# Side-chain changes in a minibinder against a bacterial 2Fe-2S ferredoxin-type protein

The target was a bacterial 2Fe-2S ferredoxin-type domain-containing protein, possibly represented here by a single domain. Its binding site combined helices and loops, presenting hydrophobic side chains alongside polar and backbone groups.

Target sequence: MPVVHFDLNGRAVCIEVDGKELLVDTLRKRFLLTGTKKACGTDDCGACTVLIDNRAVRSCAYLTCMVEGRNVMTIEGLGTPWHLHPLQQAFIDAGAVQCGYCTPGMIMTVYGLLEEKENPDEEEIRMAISGNLCRCTGYQKIVNAVKLAAERRLMTANHSWEEIK

Starting sequence of the 90-residue binder: GLSREVKEALENFGRLVREGASPEKVFLAALEALYYAGENEDAIRAFFRLMKKAKTEEARKEAMKAYLIYQSYPRKVFEKAYEEYKRKHQ

Structure prediction before any mutation:
């Protein structure tokens, strides 16, 4: 079985995996990072979205062996203990968290977008989240949450998440 | 299905959100329900159904805050943190 070395939520890790093992299963079953949801399992809904080198990836359609040397971030890599990340708080404030089913994947997708674009417009936001199904919100509240989070970050001196209370 | 502990935690949570209990009571009850629910999908679906019946937006937001924190911790870390938090606040 191949040995894979990568960074997971800021920590160097090393595991033996079957060459066919899916990243979502490795994250949930080996690392017990269950914030990444395995919903459809067929790359249709986006609930399993994580970040690999700051790019949104469907972990249910990504082989674990392919993360060699890369940085993987899951929702457990956000924030600090007992305090929500400002992006998570913006989702709550804008009413974008209705059933929570799509929320982990949606937050990871939006986080990746905001690391790339400081102040995305509505079209850019909708394009970024087009691969994440949300049956409860109709997407407008998610767009509003992203704008709110970006706005709050832009109000800080260094445009950083860490400066938001 | 669901164990007695999970059912009791969900019933307590459901009652508190329906009556619009204080944010602190709702938050703790939500954490307890999530603690016992673990990865049980039926229990998590029940949690969300109960949250949707919350009397106030504040109660719903507090329950959702607990859920997002629950997602942000690996399971064993969450369990230990919850047990410690419960001791300090009871």
């Amino acid at each position: 079985m191949p040995v894979v070395h990568f960074d997971l939520n800021g920590r160097a890790v090393c595991i033996e995996v079957d060459g066919k093992e899916l990243l979502v299963d490795t994250l949930r079953k080996r690392f017990l990072l269950t914030g990444t949801k395995k919903a459809c399992g067929t790359d249709d809904c986006g609930a399993c979205t994580v970040l690999i080198d700051n790019r949104a990836v469907r972990s249910c359609a990504y082989l674990t062996c392919m993360v060699e040397g890369r940085n993987v971030m899951t929702i457990e890599g956000l924030g600090t203990p007992w305090h929500l990340h400002p992006l998570q708080q913006a989702f709550i404030d804008a009413g974008a968290v209705q059933c929570g089913y799509c929320t982990p994947g949606m937050i990871m997708t939006v986080y990746g977008l905001l690391e790339e674009k400081e102040n995305p417009d509505e079209e850019e936001i909708r394009m970024a989240i087009s691969g994440n199904l949300c049956r409860c919100t109709g997407y407008q509240k998610i767009v509003n949450a992203v704008k709110l989070a970006a706005e709050r970050r832009l109000m800080t001196a260094n445009h950083s998440w860490e400066e938001i209370k | 299905g669901l164990s007695r502990e999970v059912k009791e935690a969900l019933e307590n949570f459901g009652r508190l959100v329906r009556e619009g209990a204080s944010p602190e009571k709702v938050f703790l009850a939500a954490l307890e329900a999530l603690y016992y629910a673990g990865e049980n999908e039926d229990a998590i679906r029940a949690f969300f159904r109960l949250m949707k019946k919350a009397k106030t937006e504040e109660a719903r937001k507090e329950a959702m805050k607990a859920y997002l924190i629950y997602q942000s911790y690996p399971r064993k870390v969450f369990e230990k943190a919850y047990e410690e938090y419960k001791r300090k606040h009871q």

Initially, binder helix 4 lay against target Leu84, Gln88, Ile92, Val97, Gly100 and Pro104, and the following loop reached target Glu76, Pro81 and Trp82. All structures and binding effects here were model predictions, which experiments might not reproduce. Each design was made from, and compared with, the best sequence up to that point, called the parent sequence.

## Lys52→Phe and Lys65→Phe

Together, Lys52→Phe and Lys65→Phe were predicted to be deleterious. Binder Lys65, in helix 4, had rested against target Leu84, whereas Lys52, in helix 3, had no persistent partner. The new complex could not be modelled reliably, so its contacts offered no explanation. The starting sequence was retained.

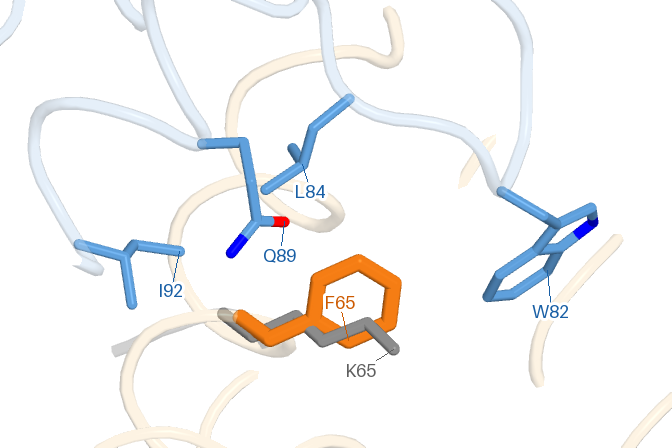
Binder Lys65→Phe, with the old side chain in gray, the new one in orange, and target Trp82, Leu84, Gln89 and Ile92 in blue. Throughout, dashed lines are the polar contacts of just the one model drawn; some don't hold up in repeat predictions, and the text doesn't count them.

## Pro74→Ser

Pro74→Ser made the design far more likely to bind, by the model, and was carried forward. In the loop after helix 4, proline had contacted target Leu33 and Glu76; serine only grazed target Leu32 and Thr34. The binder shifted, giving up some contact with target Trp82 and Leu84, while its Lys61 hydrogen-bonded to the target Asp93 backbone and its Lys65 reached target Ile92. Removing proline's backbone constraint may have let the helix settle more favorably.

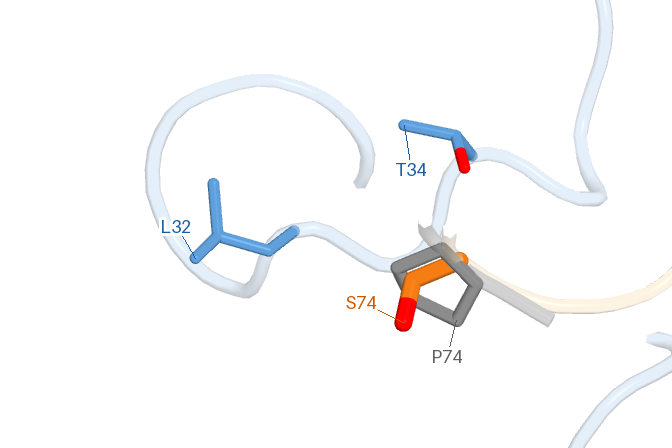
Binder Pro74→Ser near target Leu32 and Thr34, with the old binder superimposed on the new pose.

## Lys65→Arg

Lys65→Arg was predicted to be strongly deleterious. Arginine preserved the positive charge and the contacts with target Leu84 and Ile92. Elsewhere, binder Lys61 lost its hydrogen bond, and binder Val77 and Ala81 left target Pro81. The broader guanidinium group may have disturbed the fit, although the local contacts did not show how.

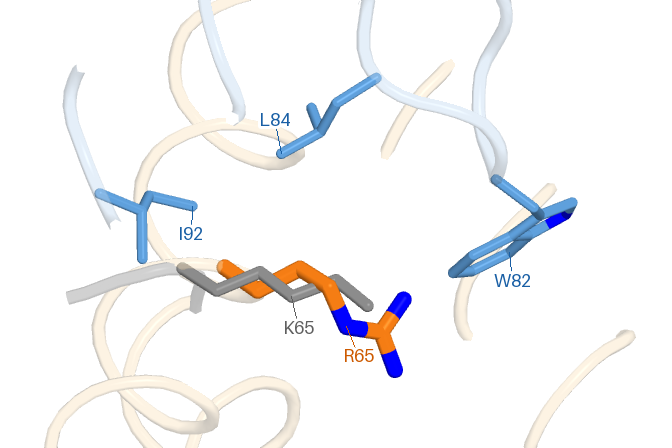
Binder Lys65→Arg beside target Trp82, Leu84 and Ile92.

## Tyr73→Ile

With Tyr73→Ile, the model found binding far less likely. This loop tyrosine had lain against target Glu76, Thr80 and Pro81, hydrogen-bonding to target Gln88 and the Gly79 and Thr80 backbones. Isoleucine kept only the packing against Thr80 and Pro81. Its shorter, nonpolar side chain probably could not replace a ring tipped with a hydroxyl.

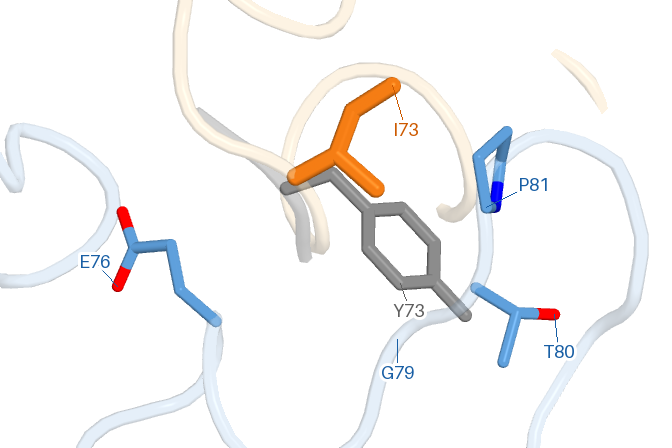
Binder Tyr73→Ile with target Glu76, Gly79, Thr80 and Pro81, the old binder overlaid on the new pose.

## Ser72→Tyr

The prediction for Ser72→Tyr was strongly deleterious. Serine, at the end of helix 4, had touched target Ile75; tyrosine also reached target Gln88, Thr103 and Pro104. However, binder Leu68 lost target Gln88, and binder Gln71 lost its hydrogen bond to the target Gly100 backbone. The ring seemed to gain its contacts by displacing its neighbors.

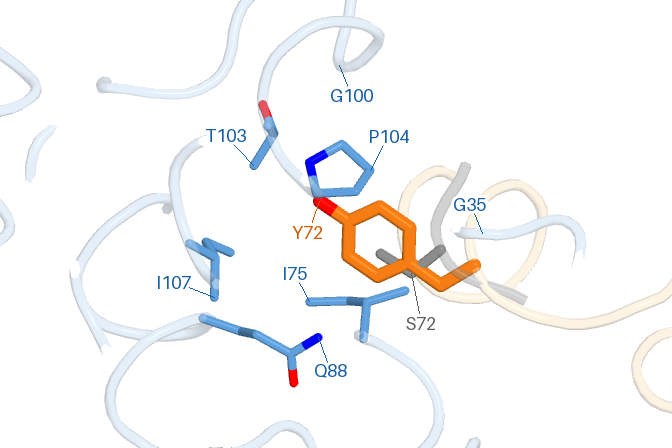
Binder Ser72→Tyr among target residues including Ile75, Gln88, Thr103 and Pro104.

## Ile69→Met

Ile69→Met left the design much less likely to bind, by the model. Both side chains met target Pro81 from helix 4, but the hydrogen bonds from binder Lys61 and Gln71 to the target backbone disappeared, with Lys61 instead forming a salt bridge to target Asp93. Branched isoleucine may have positioned the helix better than flexible methionine.

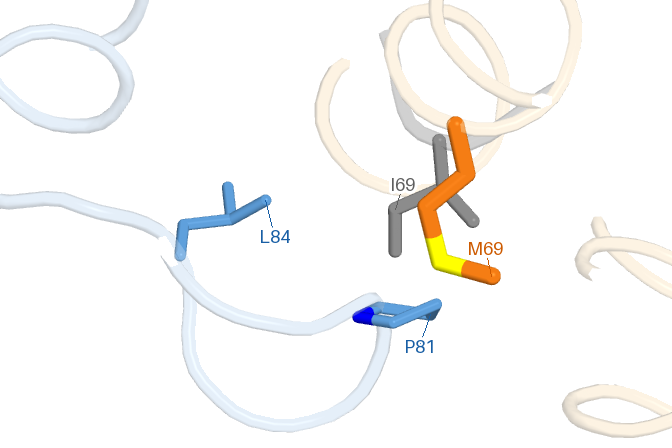
Binder Ile69→Met next to target Pro81 and Leu84.

## Tyr73→Met

A large deleterious effect was predicted for Tyr73→Met. Methionine touched target Pro81 and Trp82 but made none of tyrosine's hydrogen bonds. The binder moved, and its Gln71 backbone lost a hydrogen bond to target Lys37. As with isoleucine, hydrophobic contact alone appeared insufficient beside this target loop.

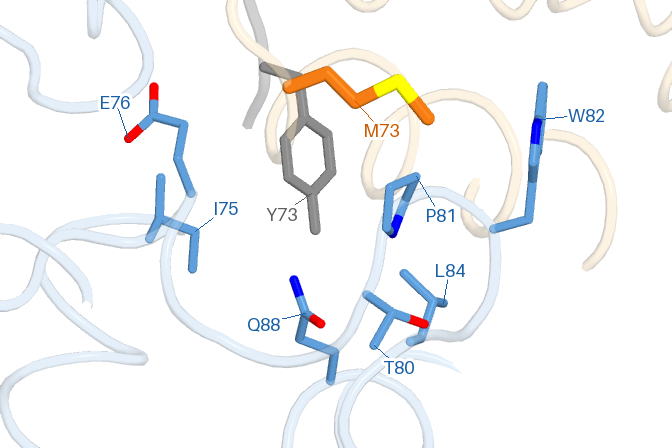
Binder Tyr73→Met amid target residues including Glu76, Thr80, Pro81, Trp82 and Gln88.

## Ser74→Asn and Tyr82→Phe

The design combining Ser74→Asn and Tyr82→Phe was far less likely to bind, by the model. Asparagine engaged the target more than serine had, contacting Leu32 and hydrogen-bonding to the Phe31 backbone. Yet the binder shifted, losing the contacts its Lys61 and Lys65 had gained with serine. Binder position 82, in helix 5, had no lasting target contact in either form, but its contribution could not be excluded.

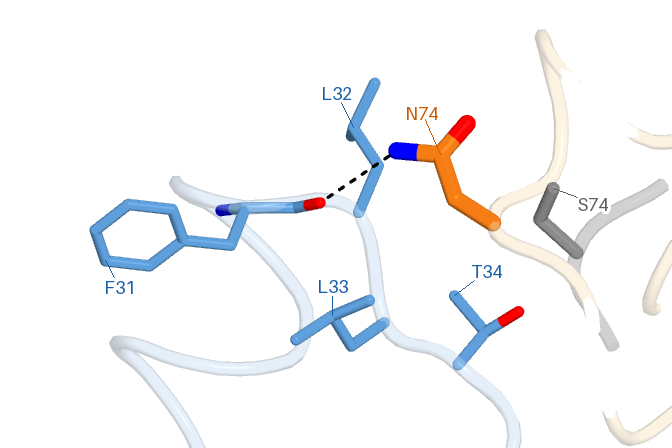
Binder Ser74→Asn alongside target Phe31, Leu32, Leu33 and Thr34.

## Ser74→Leu and Ala81→Tyr

Ser74→Leu with Ala81→Tyr was predicted to be highly deleterious. Leucine settled against target Leu32, while tyrosine, in helix 5, kept alanine's partners, target Pro81 and Trp82. Binder Gln71 lost its bond to target Lys37, and binder Ser72 left target Ile75. Added bulk in the loop may have lifted the helix end, though either change could have been responsible.

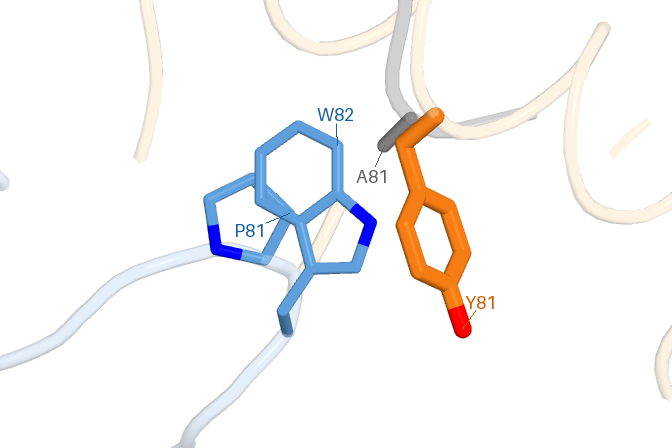
Binder Ala81→Tyr facing target Pro81 and Trp82.

## Lys61→Met and Tyr73→Gln

Pairing Lys61→Met with Tyr73→Gln made binding much less likely in the model. Methionine, in helix 4, retained target Ile92 but lost lysine's contact and hydrogen bond with target Asp93. Of tyrosine's partners, glutamine kept only target Pro81. Polarity without the ring apparently did not preserve the loop's hydrogen bonds, but the cost of each change was unresolved.

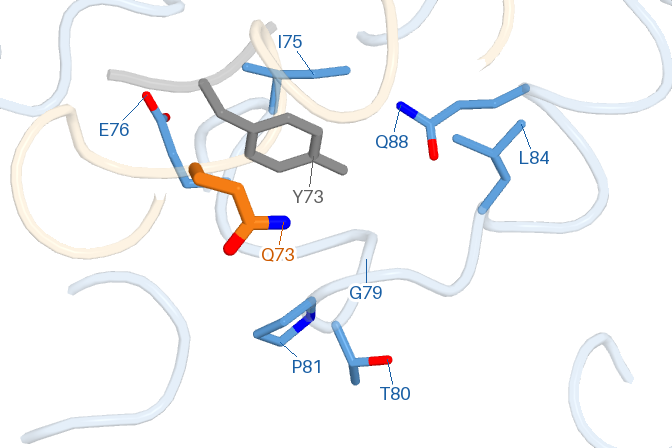
Binder Tyr73→Gln with target residues including Glu76, Gly79, Thr80, Pro81 and Gln88.

## Ile69→Phe

The model predicted Ile69→Phe to be strongly deleterious. Where isoleucine had met only target Pro81, phenylalanine also covered Trp82, His83 and Leu84. Further along the helix, binder Lys61 and Lys65 lost target Asp93 and Ile92, respectively. Together with the methionine result, this suggested that longer side chains here unsettled helix 4.

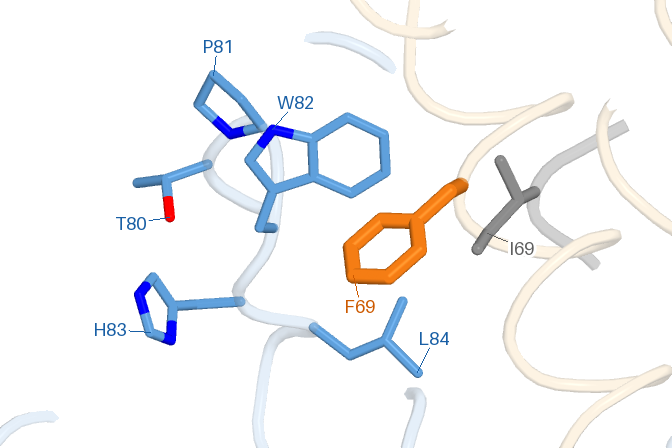
Binder Ile69→Phe beside the target segment from Thr80 to Leu84.

## Gln71→Val and Ser72→Met

After Gln71→Val and Ser72→Met, the design was far less likely to bind, by the model. Valine, in helix 4, kept the backbone hydrogen bond to target Lys37, but lost target Pro104 and touched target Gly100 without hydrogen-bonding. Methionine extended beyond target Ile75 to Gln88, which binder Leu68 lost, as it had with Ser72→Tyr. Both the missing amide and crowding were plausible causes.

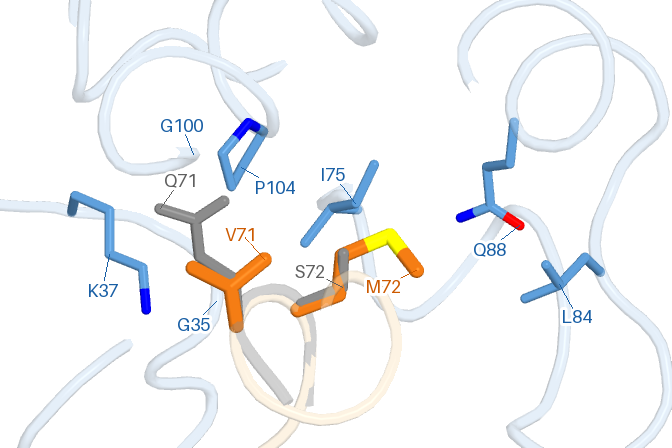
Binder Gln71→Val and Ser72→Met near target residues including Lys37, Ile75, Gln88, Gly100 and Pro104.

## Val26→Ile

Val26→Ile was predicted to be neutral. Neither residue made sustained target contact from helix 2, and the extra carbon seemed to be tolerated. Binder Tyr67 gained a contact with target Cys99, without evident benefit. The parent sequence still carried only Pro74→Ser.

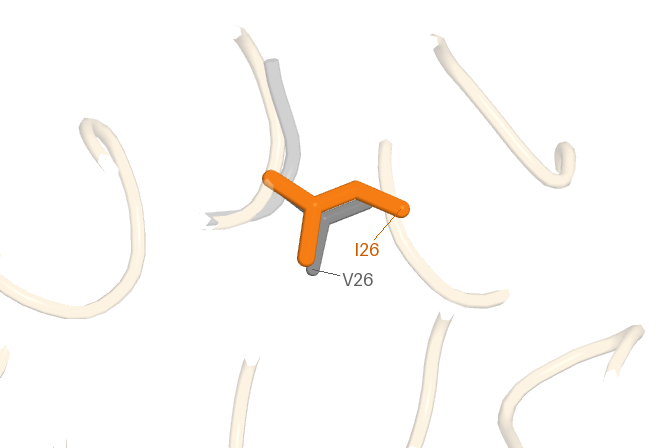
Binder Val26→Ile, with no target residue close enough to draw.

## Ser72→Thr and Ala81→Phe

Ser72→Thr and Ala81→Phe were jointly predicted to be beneficial, and both entered the parent sequence. Threonine kept target Ile75 and added a backbone-to-backbone hydrogen bond with target Gly35, while the binder Ser74 backbone bonded to target Thr34. Phenylalanine, like alanine, met target Pro81 and Trp82. Binder Tyr67 gained target Val97 and Cys99, although binder Lys61 and Glu84 lost hydrogen bonds.

Threonine may have been small enough to avoid the crowding suspected with tyrosine and methionine, and phenylalanine may have offered more surface to the target's proline and tryptophan rings. Neither change was tested alone.

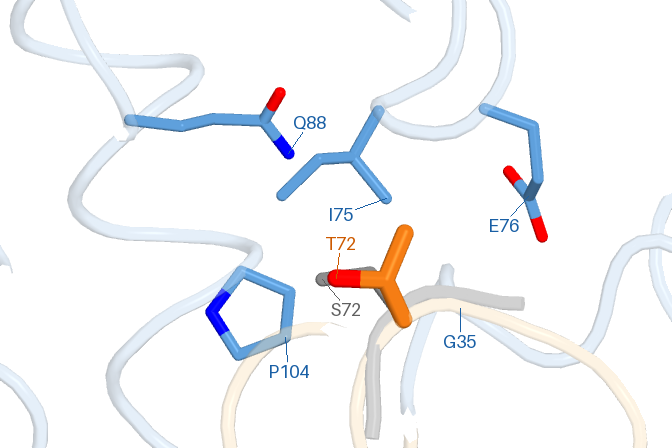
Binder Ser72→Thr with target Gly35, Ile75, Glu76, Gln88 and Pro104.

## Val26→Ile in the new parent sequence

Repeated in this background, Val26→Ile left the design about as likely to bind, by the model. The position again lay outside the interface with either side chain, and the change was not kept.

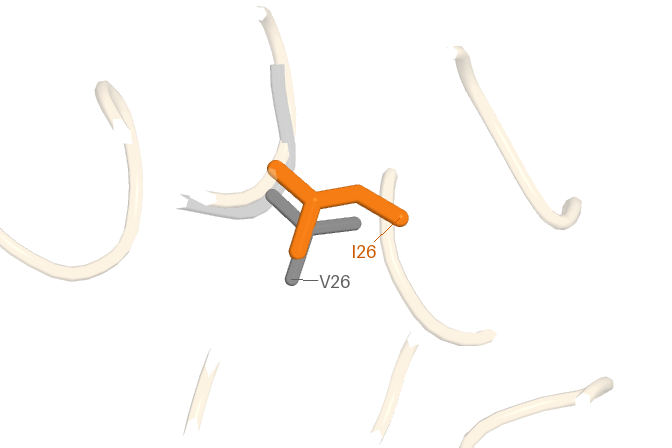
Binder Val26→Ile, with no target residue within drawing range.

## Val6→Ser and Phe48→Lys

The combination of Val6→Ser and Phe48→Lys was predicted to be neutral and was not adopted. Binder position 6, in helix 1, had no regular target partner. In helix 3, phenylalanine had rested against target Gln98 and Cys99, which lysine merely brushed. That aromatic contact may have been dispensable, or offset by gains such as a hydrogen bond from binder Tyr73 to target Gln88.

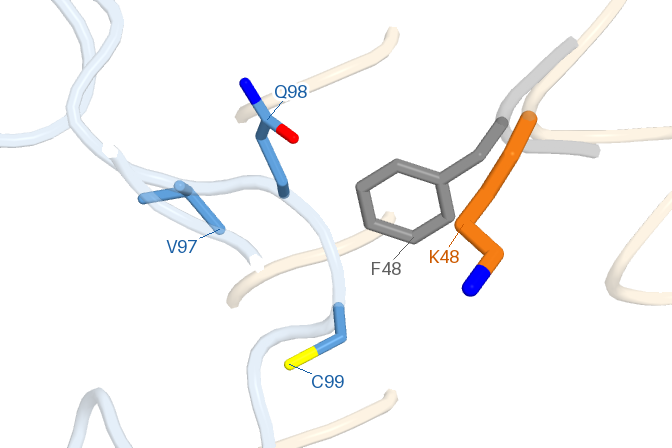
Binder Phe48→Lys near target Val97, Gln98 and Cys99.

## Asn12→Leu and Asn40→Glu

Binding was neither more nor less likely, by the model, with Asn12→Leu and Asn40→Glu. These binder positions, in helix 1 and a loop, made no consistent target contact before or after. Gains around binder Tyr73 and Val77 accompanied losses along helix 4, perhaps cancelling out. The parent sequence was retained.

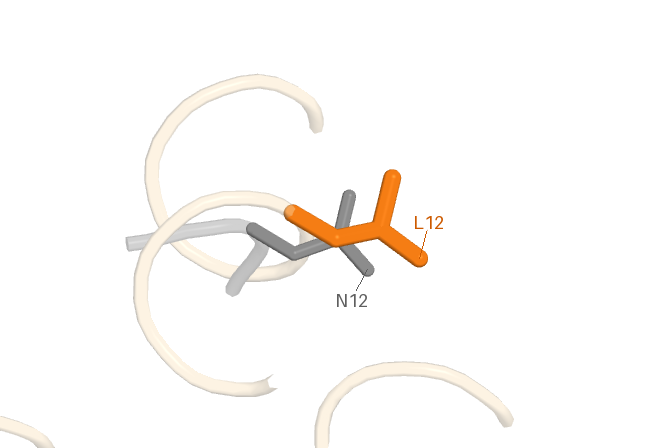
Binder Asn12→Leu, too distant from the target for any of its residues to be drawn.

## Asn12→Leu

On its own, Asn12→Leu was predicted to be neutral. Neither asparagine nor leucine engaged the target persistently, consistent with the paired result, and the change was not carried forward.

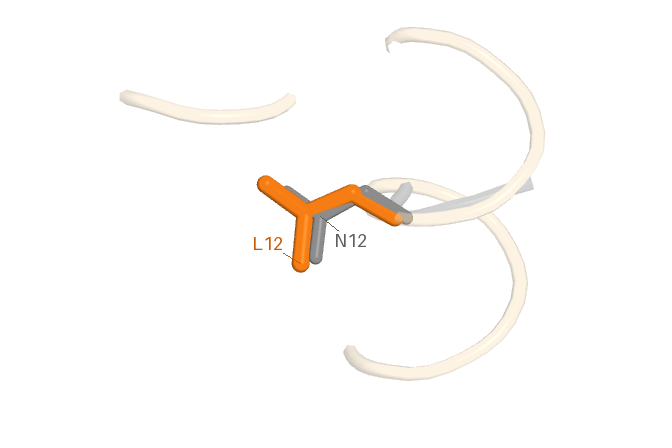
Binder Asn12→Leu, with no target residue near enough to be shown.

## The final design and what the predictions favored

The best design carried Pro74→Ser, Ser72→Thr and Ala81→Phe. By the model, it was far more likely to bind than the starting sequence, and its interface was predicted with confidence.

Final sequence: GLSREVKEALENFGRLVREGASPEKVFLAALEALYYAGENEDAIRAFFRLMKKAKTEEARKEAMKAYLIYQTYSRKVFEKFYEEYKRKHQ

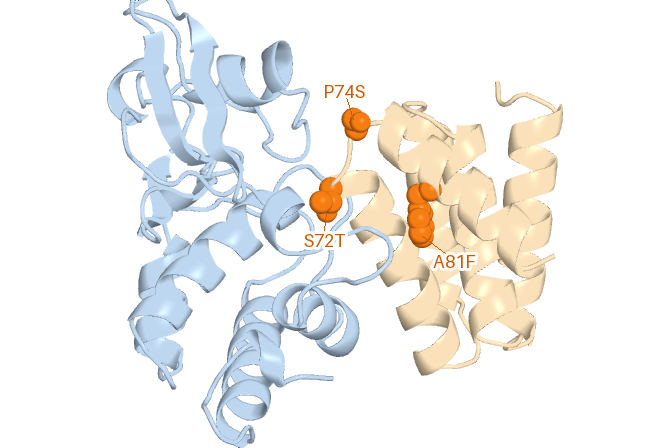
The final complex, with the target in pale blue, the binder in pale orange and side chains differing from the start as orange spheres.

The predictions favored an interface carried by binder helix 4 and the following loop. Binder Lys61, Met64, Lys65 and Leu68 supplied aliphatic surface around target Ile92, while binder Tyr67 and Gln71 hydrogen-bonded to the target backbone from Gln98 to Gly100. From helix 5, binder Phe81, Glu84 and Tyr85 lay against target Trp82.

Among the binder residues compared, the model preferred lysine at 65, compact, branched isoleucine at 69, and tyrosine at 73, which combined ring packing with hydrogen bonding. It also favored small hydroxyl-bearing residues on either side of that tyrosine: serine at 74, and serine or threonine at 72, the latter tested only with phenylalanine at 81.

The predictions argued against proline at 74, replacing Tyr73, and long or bulky side chains at 69 and 72, even when these added local contacts. Changes at binder positions 6, 12, 26, 40 and 48 made little predicted difference in the designs tested.